# Tuning a nanobody against flavodoxin

Flavodoxin is a small electron-transfer protein that carries a flavin cofactor. The target here may be one domain of it, and the binder was a 115-residue nanobody.

Target sequence: MADQTLIVYYSWSGNTRKVARIIHEIVGGDIVELEPEEPYPKSYNATLERAKREIQSGYRPPLKTKIEKIETYGTVFIGSPNWWGTIAPPITSFLSQYNLSGKTIAPFFTHGGGGLQRMLDDLKKLCPNAKILQPFVVYGGGRGNLKDRVYRWLVEIGVVGR

Starting nanobody: QVQLQESGGGLVQPGGSLRLSCAASGSGFSLLYMGWYRQPPGKQREWVATITSEGSTNYADSVKGRFAISRDNAKNTVYLQMNDLKPEDTAVYYCNAYGLDEGSWGQGTQVTVSS

The site combined a helical stretch from Tyr44 to Lys52 with loops carrying Trp12, Trp83, Trp84 and a run of glycines, Gly112 to Gly114. The nanobody reached it with all three binding loops (CDR1, CDR2 and CDR3) and a few framework residues. Residues are numbered sequentially along each chain, not by an antibody scheme.

All structures and binding outcomes here were computed, not measured. Each round edited the working design, meaning the best one so far.

## Round 1: Y98P, G99W and L100F

Together, Y98P, G99W and L100F made a far worse predicted binder, so the starting nanobody remained the working design.

In its CDR3, Tyr98 lay against the target's glycine run, and Gly99 made a backbone hydrogen bond with target Trp84. Binder Leu100 nestled among target Trp12, Tyr44, Thr47, Leu48 and Trp83. The variant could not be docked reliably. Stiffening the backbone while adding two bulky rings may have distorted the loop, but no single edit could be blamed.

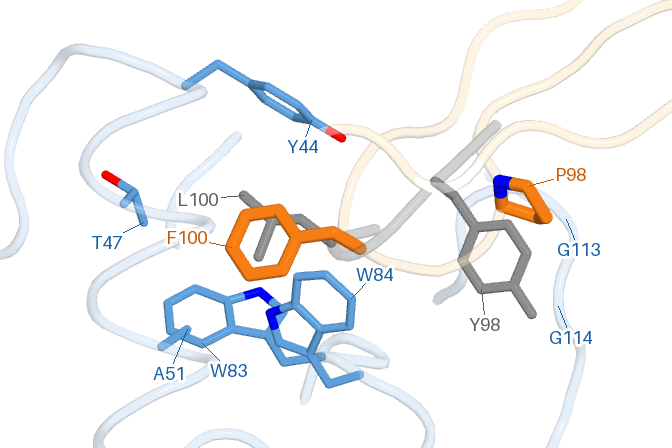
L100F and Y98P near target Tyr44, Trp83 and Gly113, with old side chains in gray, new ones in orange and target residues in blue. Each close-up shows one of several predicted models, with close polar atoms joined by dashes; the description keeps to bonds found in a majority of the models.

## Round 2: E102F

With E102F, the variant was expected to roughly match the working design, and the edit was not kept.

Binder Glu102, in CDR3, had touched target Ser13 and made a backbone hydrogen bond to Tyr44. Phenylalanine preserved both and added packing against Trp12 and Tyr44, while binder Gly99 gained a backbone bond to Tyr44. There was evidently room for a ring, though the added contacts brought no clear benefit.

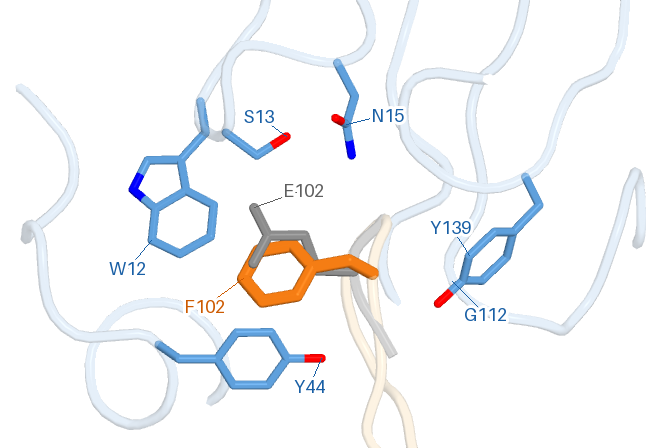
E102F beside target Trp12, Ser13 and Tyr44.

## Round 3: Y33A, Y98E and E102P

The computed verdict on Y33A, Y98E and E102P was strongly detrimental, and all three were dropped.

The binder lost two aromatic rings: CDR1's Tyr33, which rested on target Trp84, and Tyr98, which covered the glycine run. Glycines leave their backbone exposed, offering a surface that suits a flat ring. Losing that packing, or constraining CDR3 with proline, could explain the result, but no dependable pose emerged to tell these apart.

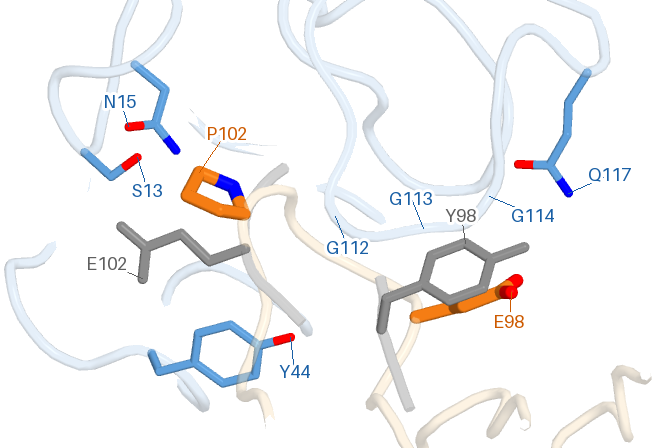
Y98E and E102P with target Ser13, Tyr44 and Gly112 to Gly114.

## Round 4: L31I

L31I gave a better predicted binder and became part of the working design.

In CDR1, Leu31 had packed against target Glu49. Isoleucine contacted Trp84 instead, while keeping the backbone hydrogen bond to target Lys52. A hydrophobic side chain is generally better matched to a tryptophan ring than to a charged glutamate, which may account for the gain.

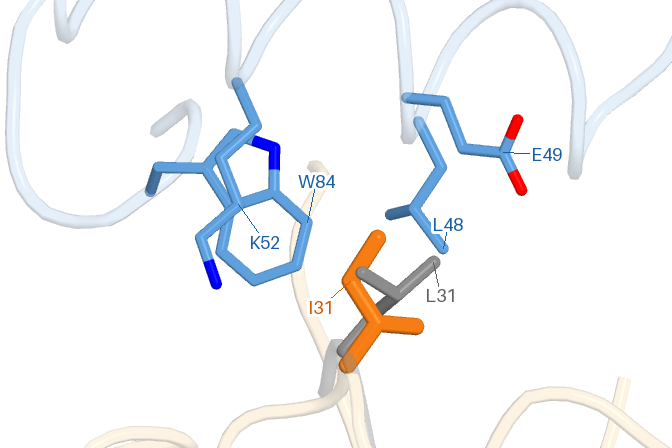
L31I among target Leu48, Glu49, Lys52 and Trp84.

## Round 5: L32F, E54N and L100S

Adopting L32F, E54N and L100S would have left the working design the far better binder, by prediction, so it stayed unchanged.

These edits enlarged the binder's Leu32, which touched target Leu48, and removed the charge that CDR2's Glu54 used for a salt bridge with target Lys52. They also put a small polar serine in Leu100's largely hydrophobic pocket. Leaving that pocket underfilled seemed a likely cost, though the model found no convincing complex and the effects could not be separated.

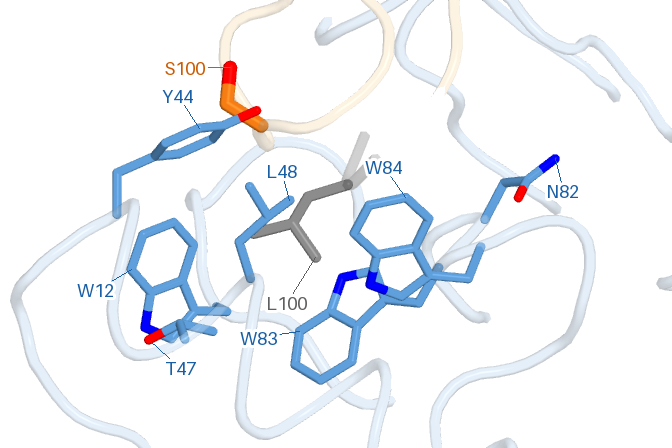
L100S, laid onto the earlier design's pose, with target Trp12, Tyr44, Leu48 and Trp83.

## Round 6: L100F

On its own, L100F was judged highly detrimental to predicted binding and was discarded.

Phenylalanine touched the same pocket residues as leucine and also reached target Ala51. However, its backbone now bonded to Tyr44 in place of Gly112. Binder Tyr98 came away from target Gly112 and Gly113, and binder Asp101 lost its bond to Asn15 while gaining others to Asn82 and Trp83. The larger ring apparently fitted only by shifting CDR3, at a cost the new contacts did not repay.

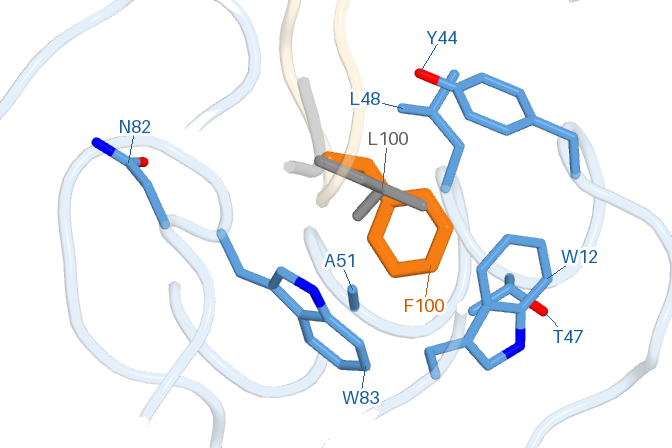
L100F surrounded by target Trp12, Tyr44, Thr47, Leu48, Ala51 and Trp83.

## Round 7: L100R, D101W and E102V

L100R, D101W and E102V produced a much poorer binder in the model, and none was retained.

Binder Asp101 had hydrogen-bonded to target Ser13, Thr110 and, through backbone, Asn15. Tryptophan is far larger and cannot reproduce a carboxylate's bonds, while arginine at 100 brought charge to a position that had faced hydrophobic residues. Glu102 made only light contact by this stage. With no trustworthy pose, the first two edits were plausible suspects and no more.

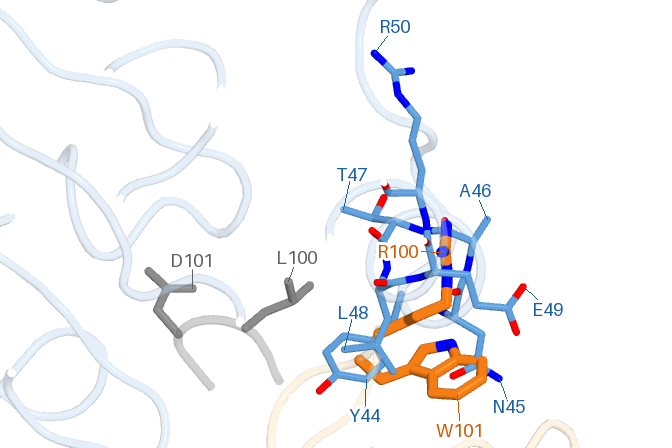
L100R and D101W, laid onto the earlier design's pose, by the target stretch from Tyr44 to Arg50.

## Round 8: E102N

Had E102N gone ahead, predicted binding would have fallen far below that of the working design, so Glu102 stayed.

Glutamate only grazed target Ser13, Tyr44 and Gly112, and asparagine packed more closely on the first two. Elsewhere, two backbone bonds vanished: binder Ile31 to target Lys52, and binder Leu100 to target Gly112. Lost charge alone was an unlikely cause, since neutral phenylalanine had been tolerated. Asparagine may instead have altered how the loop sat.

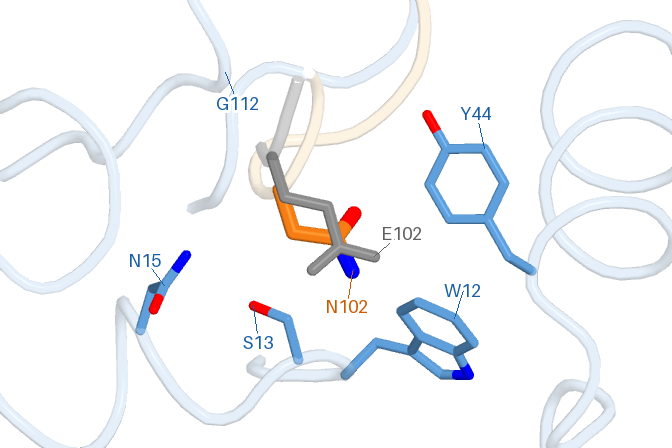
E102N near target Ser13, Tyr44 and Gly112.

## Round 9: S27D

The prediction for S27D came back essentially neutral, and the working design kept its serine.

This CDR1 position sat at the rim of the interface, where serine and aspartate alike just brushed target Asn45. Binder Ile31 picked up a contact with target Leu48, to little effect. The new charge had no salt-bridge partner, which probably explains why it mattered so little.

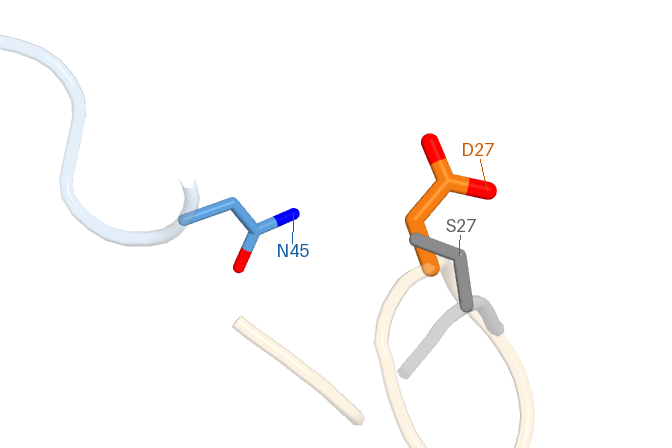
S27D next to target Asn45.

## Round 10: S27G, I31P and S53D

The combination of S27G, I31P and S53D was predicted to bind better, and all three edits entered the working design.

In CDR2, Asp53 turned serine's hydrogen bond with target Lys52 into a salt bridge, while binder Glu54 lost its own bridge to that lysine. Gly27 remained peripheral, and Pro31 only skimmed Lys52 and Trp84, giving up isoleucine's backbone bond and packing.

Their neighbors gained, however. Binder Ser30 formed side-chain and backbone hydrogen bonds to target Glu49, and binder Tyr33 bonded to the backbone of Trp84. Flexible glycine and rigid proline may have reshaped CDR1 favorably, although the credit belonged to the three edits as a group.

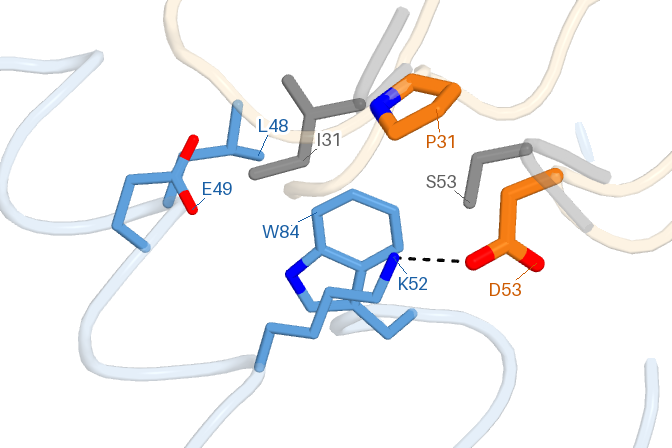
I31P and S53D with target Glu49, Lys52 and Trp84.

## Round 11: G26Q, G28S and L32R

Combining G26Q, G28S and L32R was expected to leave the working design well ahead as a binder, and it was kept as it was.

The two CDR1 glycines hardly met the target, but they may have allowed turns that other residues resist. Binder Leu32 now lay against both target Leu48 and Trp84, a hydrophobic patch poorly suited to arginine's charge. Either factor could have mattered, as the variant yielded no reliable structure of the complex.

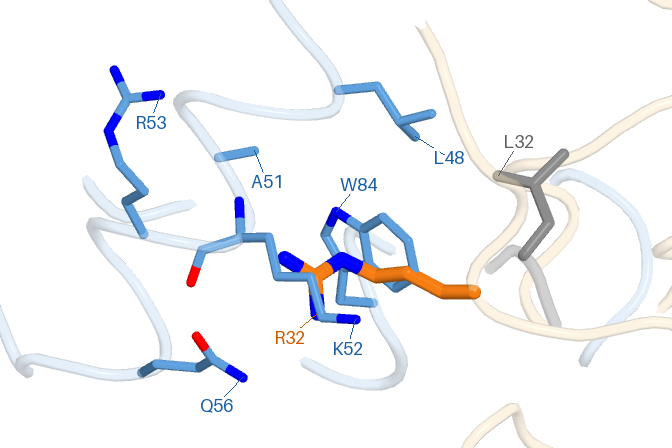
L32R, laid onto the earlier design's pose, near target Leu48, Lys52 and Trp84.

## Round 12: F29P, S30E and P31I

F29P, S30E and P31I proved about inconsequential for computed binding and were not carried forward.

At binder position 29, proline replaced a backbone hydrogen bond to target Glu49 with packing. Glu30 gained a salt bridge with target Lys52 and contact with Leu48, but it lost serine's bonds to Glu49 and sat close to that like charge. Ile31 made as little contact as proline had. Gains and losses seem to have cancelled.

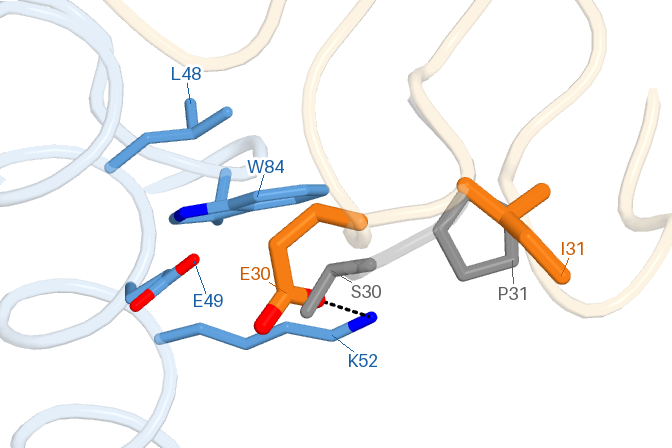
S30E and P31I beside target Leu48, Glu49, Lys52 and Trp84.

## Round 13: D53Q

D53Q made a far weaker predicted binder, so Asp53 remained.

Neutral glutamine gave up the salt bridge to target Lys52 and leaned on Trp84 instead. Binder Asp101 also gained a backbone bond with target Asn82, but neither contact compensated. This single edit suggested that pairing with Lys52 was valuable, especially with Glu54 no longer bridging to it.

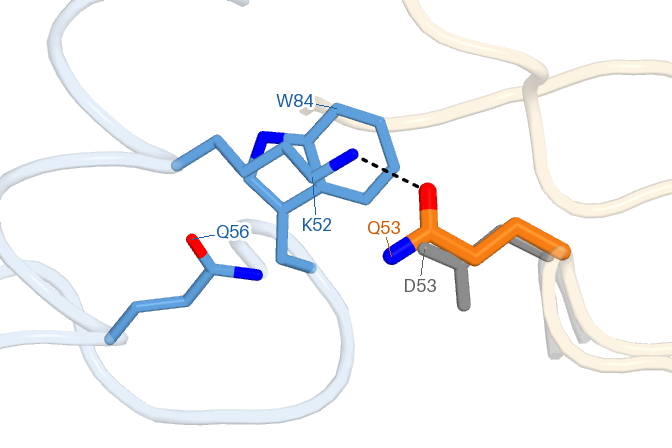
D53Q with target Lys52, Gln56 and Trp84.

## Round 14: G99R

Taking up G99R would have meant a large drop in modelled binding, so the working design kept Gly99.

Arginine preserved the backbone bond with target Trp84 and added packing on Leu48 and Trp84. Both it and binder Leu100 gained backbone bonds to target Tyr44. Yet binder Ser30 lost both bonds to target Glu49, suggesting that the new side chain crowded CDR1 out of position.

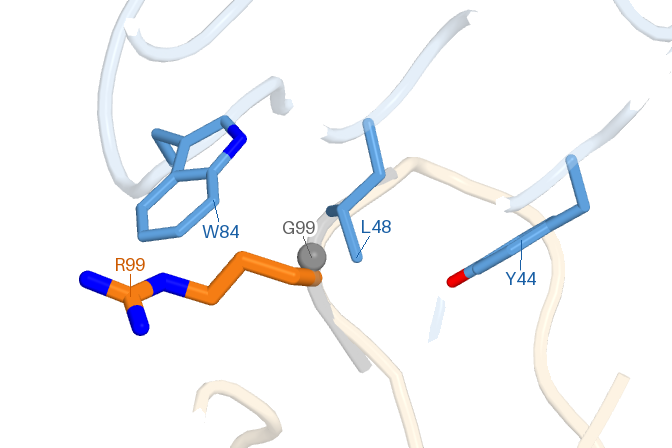
G99R among target Tyr44, Leu48 and Trp84.

## Round 15: G99Q

For G99Q, the predicted effect was severely detrimental, and the edit was set aside.

Glutamine made the same contacts as arginine, and binder Ser30 again lost its bonds to target Glu49. Binder Leu32 also parted from target Leu48. Since a neutral side chain did similar damage, bulk or the loss of glycine's flexibility was a likelier cause than charge.

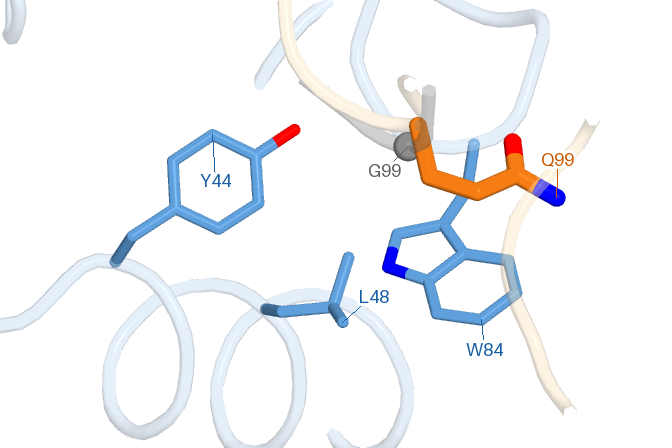
G99Q among target Tyr44, Leu48 and Trp84.

## The resulting design

The best design was the one from round 10, differing from the start by S27G, L31P and S53D. It was predicted to bind far better than the starting nanobody, with a confidently modelled interface.

Final nanobody: QVQLQESGGGLVQPGGSLRLSCAASGGGFSPLYMGWYRQPPGKQREWVATITDEGSTNYADSVKGRFAISRDNAKNTVYLQMNDLKPEDTAVYYCNAYGLDEGSWGQGTQVTVSS

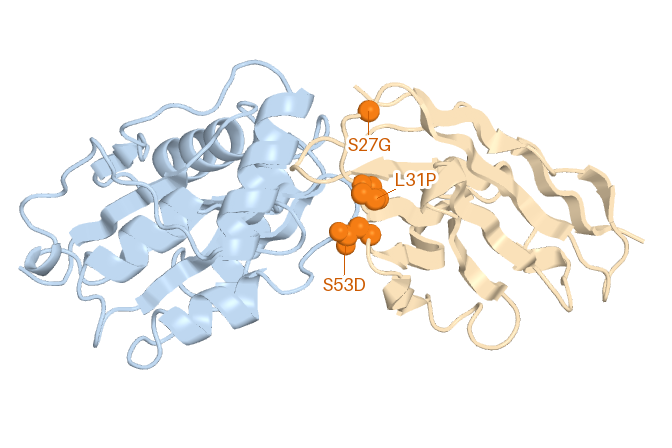
The whole final complex, with the target in pale blue, the binder in pale orange and side chains that differ from the start as orange spheres.

## What this target wants

The predictions favored leaving the heart of CDR3 intact: glycine at binder position 99, next to target Trp84, and a medium-sized aliphatic leucine at 100, in the pocket lined by Trp12, Tyr44, Leu48 and Trp83. Binder Tyr98 covered the glycine run and Asp101 bonded to target Ser13 and Thr110, though neither was tested alone. Binder Tyr37, Asn96 and Trp105 supplied further hydrogen bonds and were never edited.

Around that core, the models favored an acid at binder position 53 facing target Lys52. The best design also had Ser30's hydroxyl bonded to target Glu49, and the hydrophobic side chains of Leu32 and Tyr33 against Trp84. Positions 27 and 31 were more forgiving.

The changes to avoid, by these predictions, were long side chains at 99, an aromatic ring at 100, glutamine at 53 and asparagine at 102. Each added local contacts yet disrupted existing hydrogen bonds or a salt bridge.